# Side-chain swaps in a minibinder for dihydrofolate reductase

The target is dihydrofolate reductase from Actinomycetes.

Target sequence: MTFSATVFIGTSLDGYIARPDDDIEWLNSRGEKAGDLGFDLGFTEFLDSVDAVIMGRNTYDKVVGFGEENWHYDGRHVGVLSTTLPEDADPRITVYRDIDSLLTDLDQRGIKHVYPDGGRLIQSFIRAGRVDAFIISIAPVLIGAGHRLFGELTKDIPLRLDSTADLGGFAQLRYTLEK

Starting binder sequence: MERDFTEKQLKRARSYASTLRRLQREAREAERNGASPAEQEKARDSVRYYLQEILMRVSLRELKFIVELAKEQ

Backbone model:
Amino acid sequence: MTFSATVFIGTSLDGYIARPDDDIEWLNSRGEKAGDLGFDLGFTEFLDSVDAVIMGRNTYDKVVGFGEENWHYDGRHVGVLSTTLPEDADPRITVYRDIDSLLTDLDQRGIKHVYPDGGRLIQSFIRAGRVDAFIISIAPVLIGAGHRLFGELTKDIPLRLDSTADLGGFAQLRYTLEK
Amino acid sequence: MERDFTEKQLKRARSYASTLRRLQREAREAERNGASPAEQEKARDSVRYYLQEILMRVSLRELKFIVELAKEQ
Repeated sequence: MTFSATVFIGTSLDGYIARPDDDIEWLNSRGEKAGDLGFDLGFTEFLDSVDAVIMGRNTYDKVVGFGEENWHYDGRHVGVLSTTLPEDADPRITVYRDIDSLLTDLDQRGIKHVYPDGGRLIQSFIRAGRVDAFIISIAPVLIGAGHRLFGELTKDIPLRLDSTADLGGFAQLRYTLEK
Repeated sequence: MERDFTEKQLKRARSYASTLRRLQREAREAERNGASPAEQEKARDSVRYYLQEILMRVSLRELKFIVELAKEQ
């Protein structure tokens, strides 16, 4: 069981990844002036280190709907967790019917670095004990409601702070699991 | 504003803006044409997700530029 999984995502200061109506515009409205230095949140460089991207069916449908010029996953294993998508629907992906089968297959393929995309999928990886690192970019805003990044846990999960950075008013925190 | 971006950044900004404009148009058309509430929400959700994809890949200043380009005809 040898892959490492990293969460990379932006949140409000109060822990939301989207407003109740799924609006994320609040993430891009707060750091404009420091962003003038040409810094970004670092996702492109992060993705260069990733061997596999995992997404749910709804995310997959959105990505396909963006058009082929927006498929940025070449060179990586792409997994889609879905009970309804046919296994042969898309030669670019592997379809998984459940999280346990997905995690097992990733281990068997010798994949080193995994990026689980989407809040629900992230929470599934956390509950399975398979997230190793978090790169969280915190916007300087409170929104008070919406879709939380994190769900309920049955026990605390200790983390080690690796670094912090101020990226245009976003506080970017990098944590790894302690152990 | 455009003078502050490389040619590579400008090219990707125009590509992002073109896709964003299309997704926004599709969401407006779904609403105008009386598509089901689920279909209207799916269309709006595609716009929101695409904005998140851009946000993670570009600077915040470039994202603002992309959004403004998408508003232009």

Every structure and binding change described here is a computer prediction, not an experimental observation.

## Asp45Met, Arg48Asn, Arg57Tyr and Lys64Arg

Problem: The binder's Asp45 and Lys64 form salt bridges with target Lys62 and Glu32. Its Arg48 hydrogen-bonds to the backbone of target Asp21, and Arg57 rests against target Phe43. Do these swaps make it bind better?

Solution: No, it is predicted to bind worse, so the starting design remains the parent sequence. Tyr57 adds contact with target His72, and Asn48 bonds to the backbone of target Asp22. However, both salt bridges disappear, which may outweigh those gains.

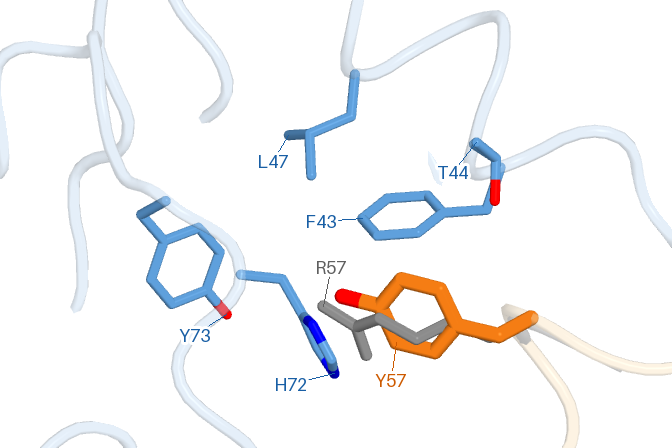
Arg57Tyr near target Phe43 and His72, with the old side chain gray, the new one orange and target residues blue. Each close-up shows one of several predicted models, with close polar atoms joined by dashes; the discussion ignores those that don't recur across predictions.

## Arg22Trp, Leu60Val and Arg61Glu

Problem: Binder Arg22 hydrogen-bonds to the backbone of target Gly65 and Phe66. Leu60 lies against target Gly31 and Phe170, while Arg61 grazes target Gly35 and Asp36. How would these swaps change engagement?

Solution: Predicted engagement weakens, and the variant has no reliable placement on the target. Losing arginine's backbone bonds is one possible cause, and putting Glu61 near the target's acidic Asp36 is another.

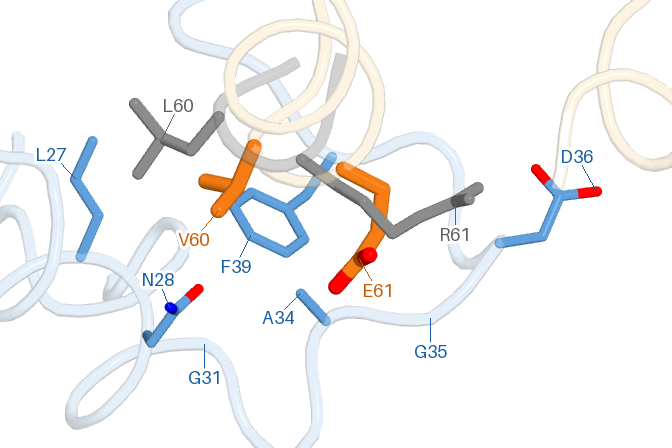
Leu60Val and Arg61Glu near target Leu27, Gly31 and Asp36.

## Leu23Thr, Arg48Tyr, Leu55Asp and Leu60Met

Problem: Binder Leu23, Leu55 and Leu60 touch target Phe66, Leu27 and Phe170, respectively, and Arg48 lies along target Asp23. Do these swaps improve recognition?

Solution: No, predicted recognition worsens sharply, leaving no trustworthy binding position. Threonine and aspartate bring polar groups to hydrophobic contacts, a plausible cost, though no swap is tested alone.

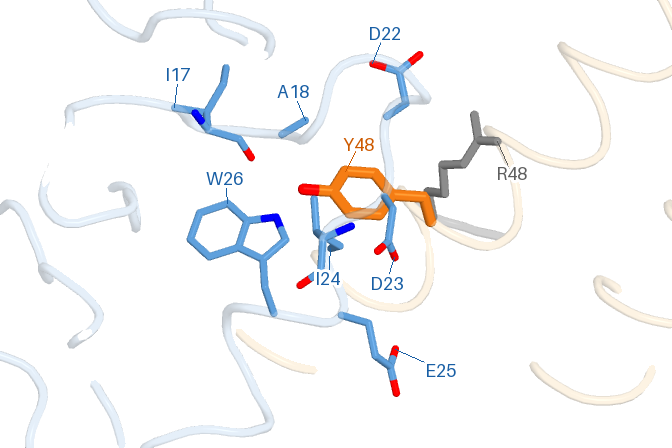
Arg48Tyr, laid onto the parent's pose, near target Asp22, Asp23 and Ile24.

## Tyr50Phe

Problem: Binder Tyr50, in the second helix, sits against target Phe66 and Asn70 and hydrogen-bonds to the latter. Does removing its hydroxyl make the binder bind better?

Solution: No, predicted binding stays about the same, and the parent is retained. Phe50 loses the hydrogen bond but keeps both neighbors, suggesting that the hydroxyl contributes little.

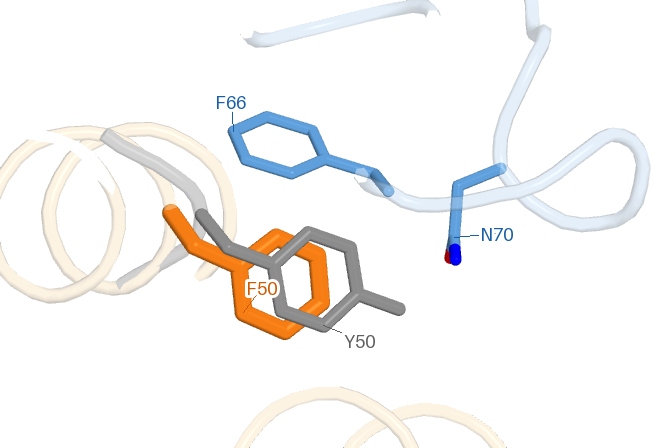
Tyr50Phe beside target Phe66 and Asn70.

## Leu63Phe

Problem: Leu63, in the binder's third helix, touches target Asn28. How would phenylalanine change engagement?

Solution: It strengthens predicted engagement, and this variant becomes the parent sequence. Phe63 settles against target Leu27, probably a better partner for a hydrophobic side chain than polar asparagine. Elsewhere, binder Lys42 gains a salt bridge to target Asp61, while Met56 loses a backbone bond to target Phe43.

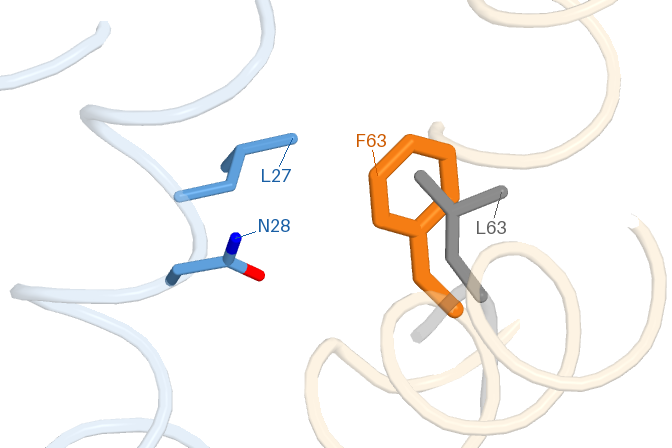
Leu63Phe beside target Leu27 and Asn28.

## Arg48Trp, Tyr49Asp, Arg57Val and Arg61Leu

Problem: Binder Arg48 now only brushes the target loop around Pro20. Tyr49 contacts target Thr59, Lys62 and Phe66 and hydrogen-bonds to target Asp117. Arg57 touches target Phe43 and His72, and Arg61 meets target Gly35. Do these swaps improve recognition?

Solution: No, recognition is predicted to worsen. Trp48 reaches target Ala18 and Arg19, Asp49 pairs with target Lys62, and Leu61 meets target Leu37. But Asp49 leaves target Phe66 and Val57 scarcely reaches target Phe43, so lost packing on these rings may be responsible.

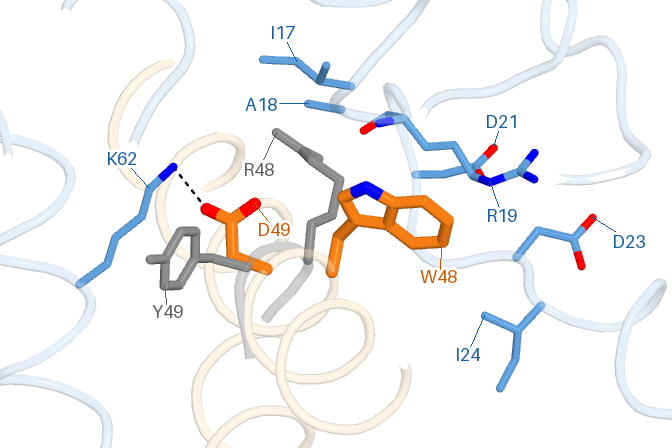
Arg48Trp and Tyr49Asp near target Ala18, Arg19 and Lys62.

## Lys42Asn, Tyr49Ala and Ser59Asn

Problem: Binder Lys42 pairs with target Asp61, Tyr49 stretches from target Lys62 and Phe66 to Asp117, and Ser59, in a loop, touches target Gly38. Do these swaps make the binder bind better?

Solution: Yes, predicted binding goes up, and all three enter the parent sequence. Asn42 hydrogen-bonds to target Lys62, and Asn59 spreads across target Gly38, Phe39 and Asp40. Ala49 still touches target Lys62 and Phe66, so the tyrosine seems dispensable, although the credit cannot be divided.

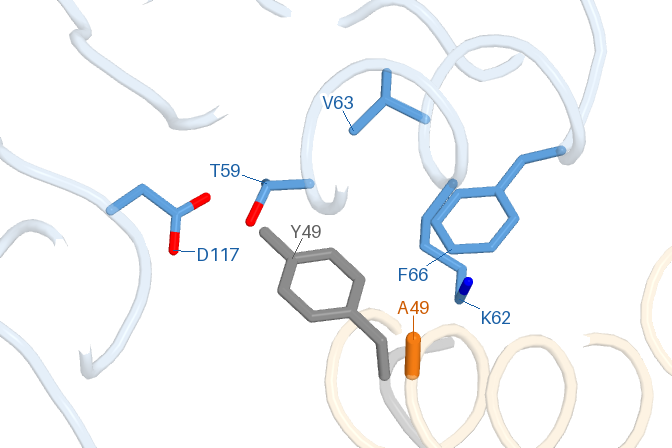
Tyr49Ala near target Lys62, Phe66 and Asp117.

## Ser46Arg, Ala49Phe, Asn59Ser and Arg61Asp

Problem: Binder Ser46 skims target Lys62 and Phe66, which Ala49 contacts closely. Asn59 covers target Gly38 to Asp40, and Arg61 lightly touches target Gly35 and Asp36. How would these swaps change engagement?

Solution: They weaken it in the prediction. Phe49 adds target Thr59 and Asp61 of the binder meets target Leu37, but Arg46 gains nothing. Ser59 makes only faint contact and binder Asn42 loses its bond to target Lys62, which may explain the decline.

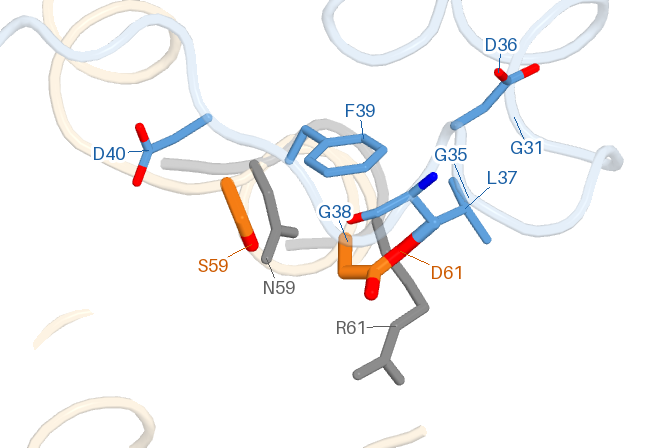
Asn59Ser and Arg61Asp along the target loop from Gly35 to Asp40.

## Gln52Ser, Arg57Phe and Leu60Ile

Problem: Binder Gln52 grazes target Ile17 and Ala18, Arg57 touches target Phe43 and His72, and Leu60 sits against target Leu27 and Phe170. Do these swaps improve recognition?

Solution: No, predicted recognition is essentially unaffected, and none is kept. Ser52 bonds to the backbone of target Ala18 and Phe57 adds target Leu47, while Ile60 loses target Leu27. The gains and loss may cancel.

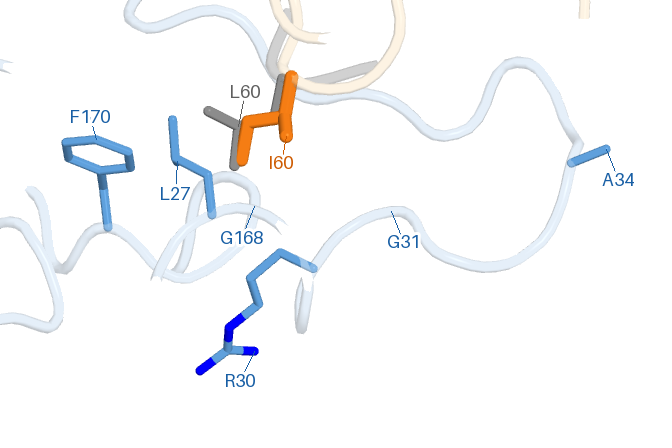
Leu60Ile near target Leu27 and Phe170.

## Arg22Glu

Problem: Arg22, in the binder's first helix, bonds to the backbone of Gly65 and Phe66 at the end of a target helix. Does reversing its charge make the binder bind better?

Solution: No, predicted binding is far worse, with no dependable docking position. A helix's C-terminal end exposes carbonyl oxygens, which suit arginine's hydrogen-bond donors and would be expected to repel glutamate.

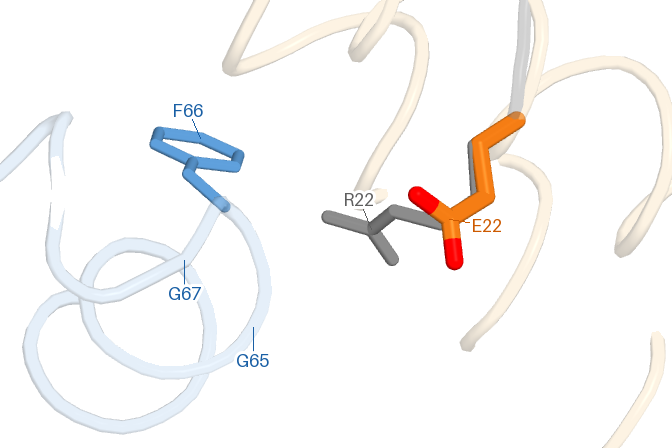
Arg22Glu, laid onto the parent's pose, beside target Gly65, Phe66 and Gly67.

## Arg22Met

Problem: Methionine is long and flexible, but uncharged. How would it change engagement in place of binder Arg22, against that same target backbone?

Solution: It greatly weakens predicted engagement, and the binder's placement is again uncertain. Repulsion alone therefore cannot account for the pattern. Glutamate and methionine both lack arginine's donors and positive charge, which appear to anchor this helix.

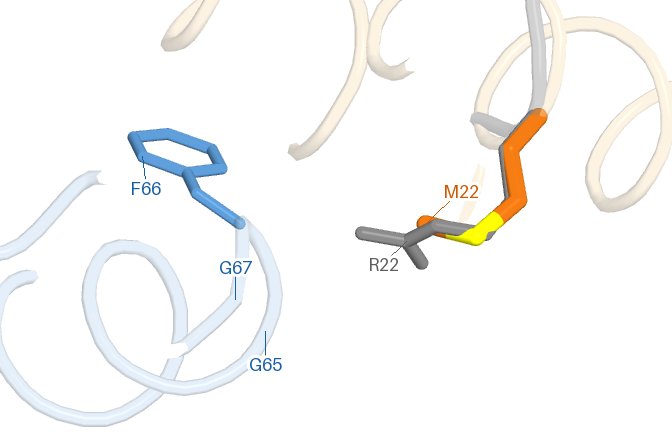
Arg22Met, laid onto the parent's pose, beside target Gly65, Phe66 and Gly67.

## Tyr50Phe with Ala49 alongside

Problem: In the current parent, binder Tyr50 still touches target Phe66 and bonds to target Asn70. Does phenylalanine improve recognition in this setting?

Solution: No, predicted recognition hardly changes, and the parent stands. The ring keeps its contacts, and binder Thr19 gains a hydrogen bond to target Asn70, perhaps compensating for the missing hydroxyl.

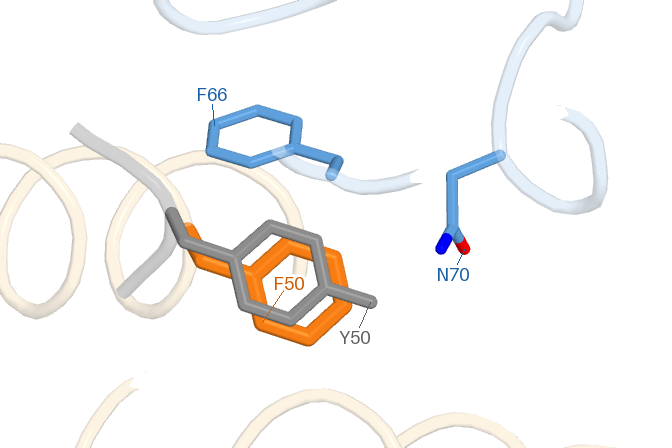
Tyr50Phe against target Phe66 and Asn70.

## Leu23Met, Ala49Leu, Leu60Glu and Arg61Gln

Problem: Binder Leu23 and Ala49 both touch target Phe66, Leu60 contacts target Leu27 and Phe170, and Arg61 brushes target Gly35 and Asp36. Do these swaps make the binder bind better?

Solution: No, it is predicted to bind much worse, and no convincing arrangement emerges. Glu60 is a reasonable suspect because it puts charge against a hydrophobic patch, but the other swaps may contribute.

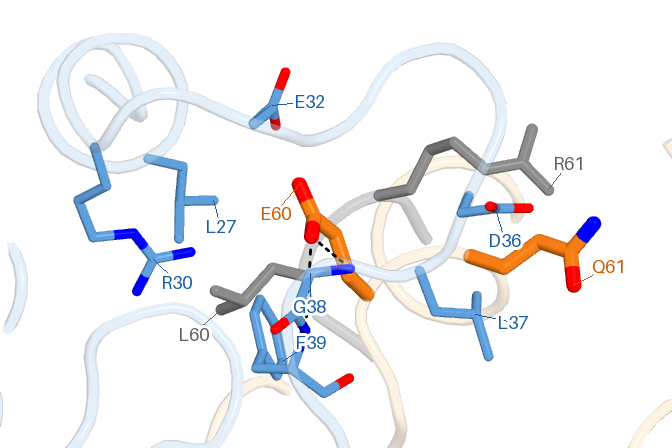
Leu60Glu and Arg61Gln near target Leu27, Glu32 and Asp36.

## Tyr50Phe, Glu53Tyr, Met56Arg and Arg57Phe

Problem: Along the binder's second helix, Tyr50 touches target Phe66 and Asn70, and Glu53 hardly reaches target Phe66 and His72. Met56 contacts target Phe8 and Phe43, and Arg57 contacts target Phe43 and His72. How would these swaps change engagement?

Solution: They strengthen predicted engagement, and all four join the parent sequence. Tyr53 nestles against target Val63, Phe66, Asn70 and His72, bonding to the backbone of the last two. Arg56 keeps target Phe43 and forms a salt bridge with target Asp117. Phe50 holds its packing, and Phe57 adds target Leu47. Since both phenylalanines appeared earlier in neutral variants, Tyr53 and Arg56 are the likelier contributors, though neither is isolated.

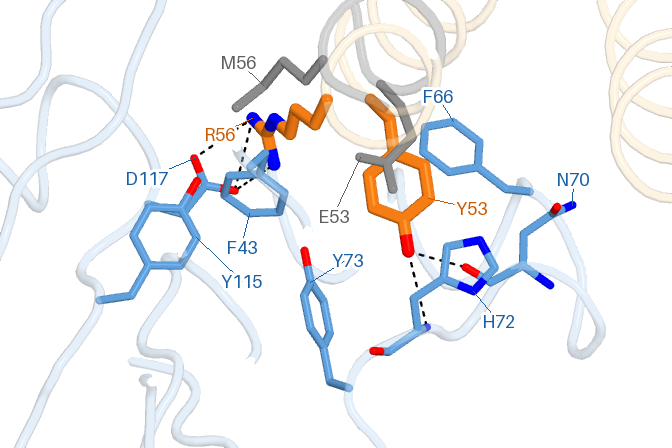
Glu53Tyr and Met56Arg among target Phe43, Phe66, His72 and Asp117.

## Asn42Gln, Tyr53Arg, Leu60Ala and Val67Leu

Problem: Binder Asn42 bonds to target Lys62, and Tyr53 lies between target Phe66 and His72. Leu60 contacts target Leu27, Leu37 and Phe170, while Val67 touches target Asp22 and Ile24. Do these swaps improve recognition?

Solution: No, predicted recognition falls steeply, and the binder shifts. Arg53 finds new hydrogen bonds but loses target His72. Ala60 trades its hydrophobic partners for target Gly31 and Phe39, while Gln42 and Leu67 largely disengage. Several supports loosening together probably explains the loss.

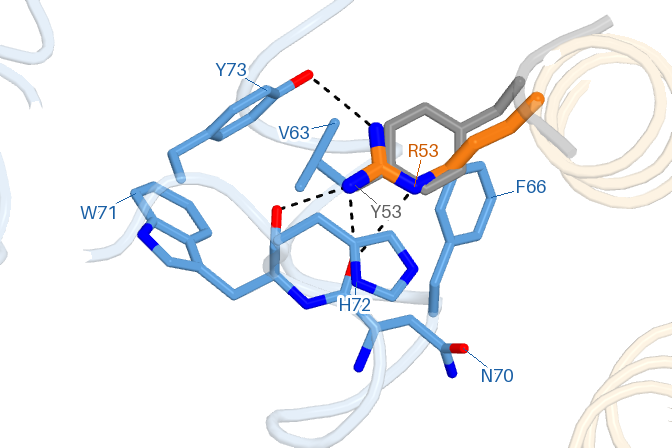
Tyr53Arg near target Phe66, Asn70, Trp71 and Tyr73.

## Ser18Ala, Gln52Ser and Arg61Lys

Problem: Binder Ser18 has no consistent partner. Gln52 now bonds to the backbone of target Ala18 and touches target Pro20, and Arg61 rests on target Leu37. Do these swaps make the binder bind better?

Solution: No, predicted binding stays about level, and the parent is kept. The binder's Ala18 remains unengaged, Ser52 preserves the backbone bond but loses target Pro20, and Lys61 keeps target Leu37, adding a backbone bond. These modest changes seem to balance.

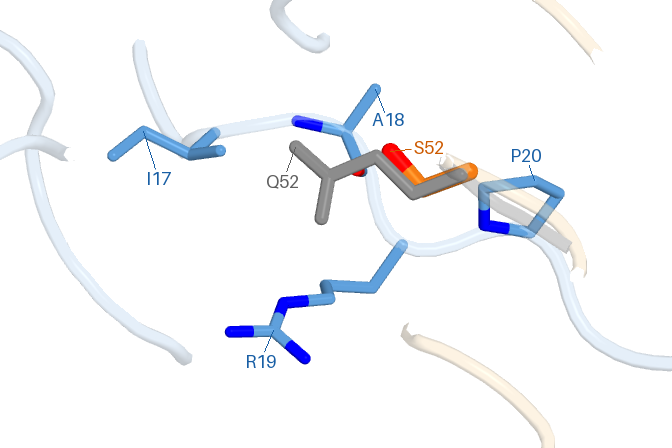
Gln52Ser beside target Ala18 and Pro20.

## The resulting design

The best design carries Lys42Asn, Tyr49Ala, Tyr50Phe, Glu53Tyr, Met56Arg, Arg57Phe, Ser59Asn and Leu63Phe. It is predicted to bind far better than the starting design, with a confidently modelled interface.

Final binder sequence: MERDFTEKQLKRARSYASTLRRLQREAREAERNGASPAEQENARDSVRAFLQYILRFVNLREFKFIVELAKEQ

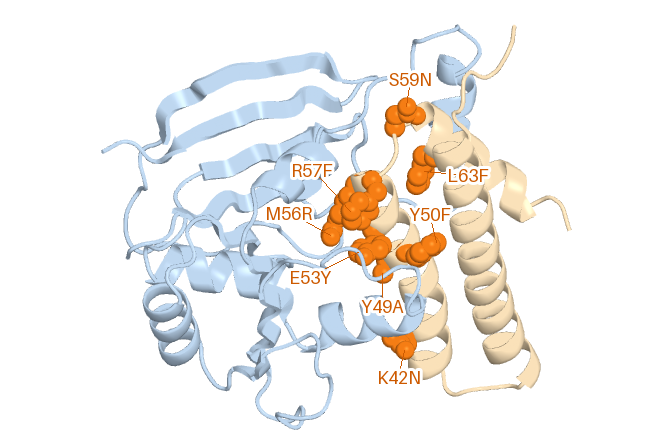
The whole final complex, with the target pale blue, the binder pale orange and side chains that differ from the start as orange spheres.

## What does this target want from a binder?

The predictions favor arginine at binder position 22, bonding to the backbone of target Gly65 and Phe66. They also favor close packing around target Phe66 from binder Leu23, a small Ala49, either aromatic tried at 50, and Tyr53. Binder Arg56 and Phe57 cover target Phe43, with the arginine reaching target Asp117. Hydrophobic Leu60 and Phe63 in the binder suit target Leu27, while binder Asn42, Asp45 and Lys64 supply polar partners for target Lys62 and Glu32.

The clearest thing to avoid is replacing binder Arg22. With less certainty, because the swaps come in groups, the predictions also discourage polar replacements for the binder's contacting leucines, a smaller or charged residue at 60, and removing the ring at 53.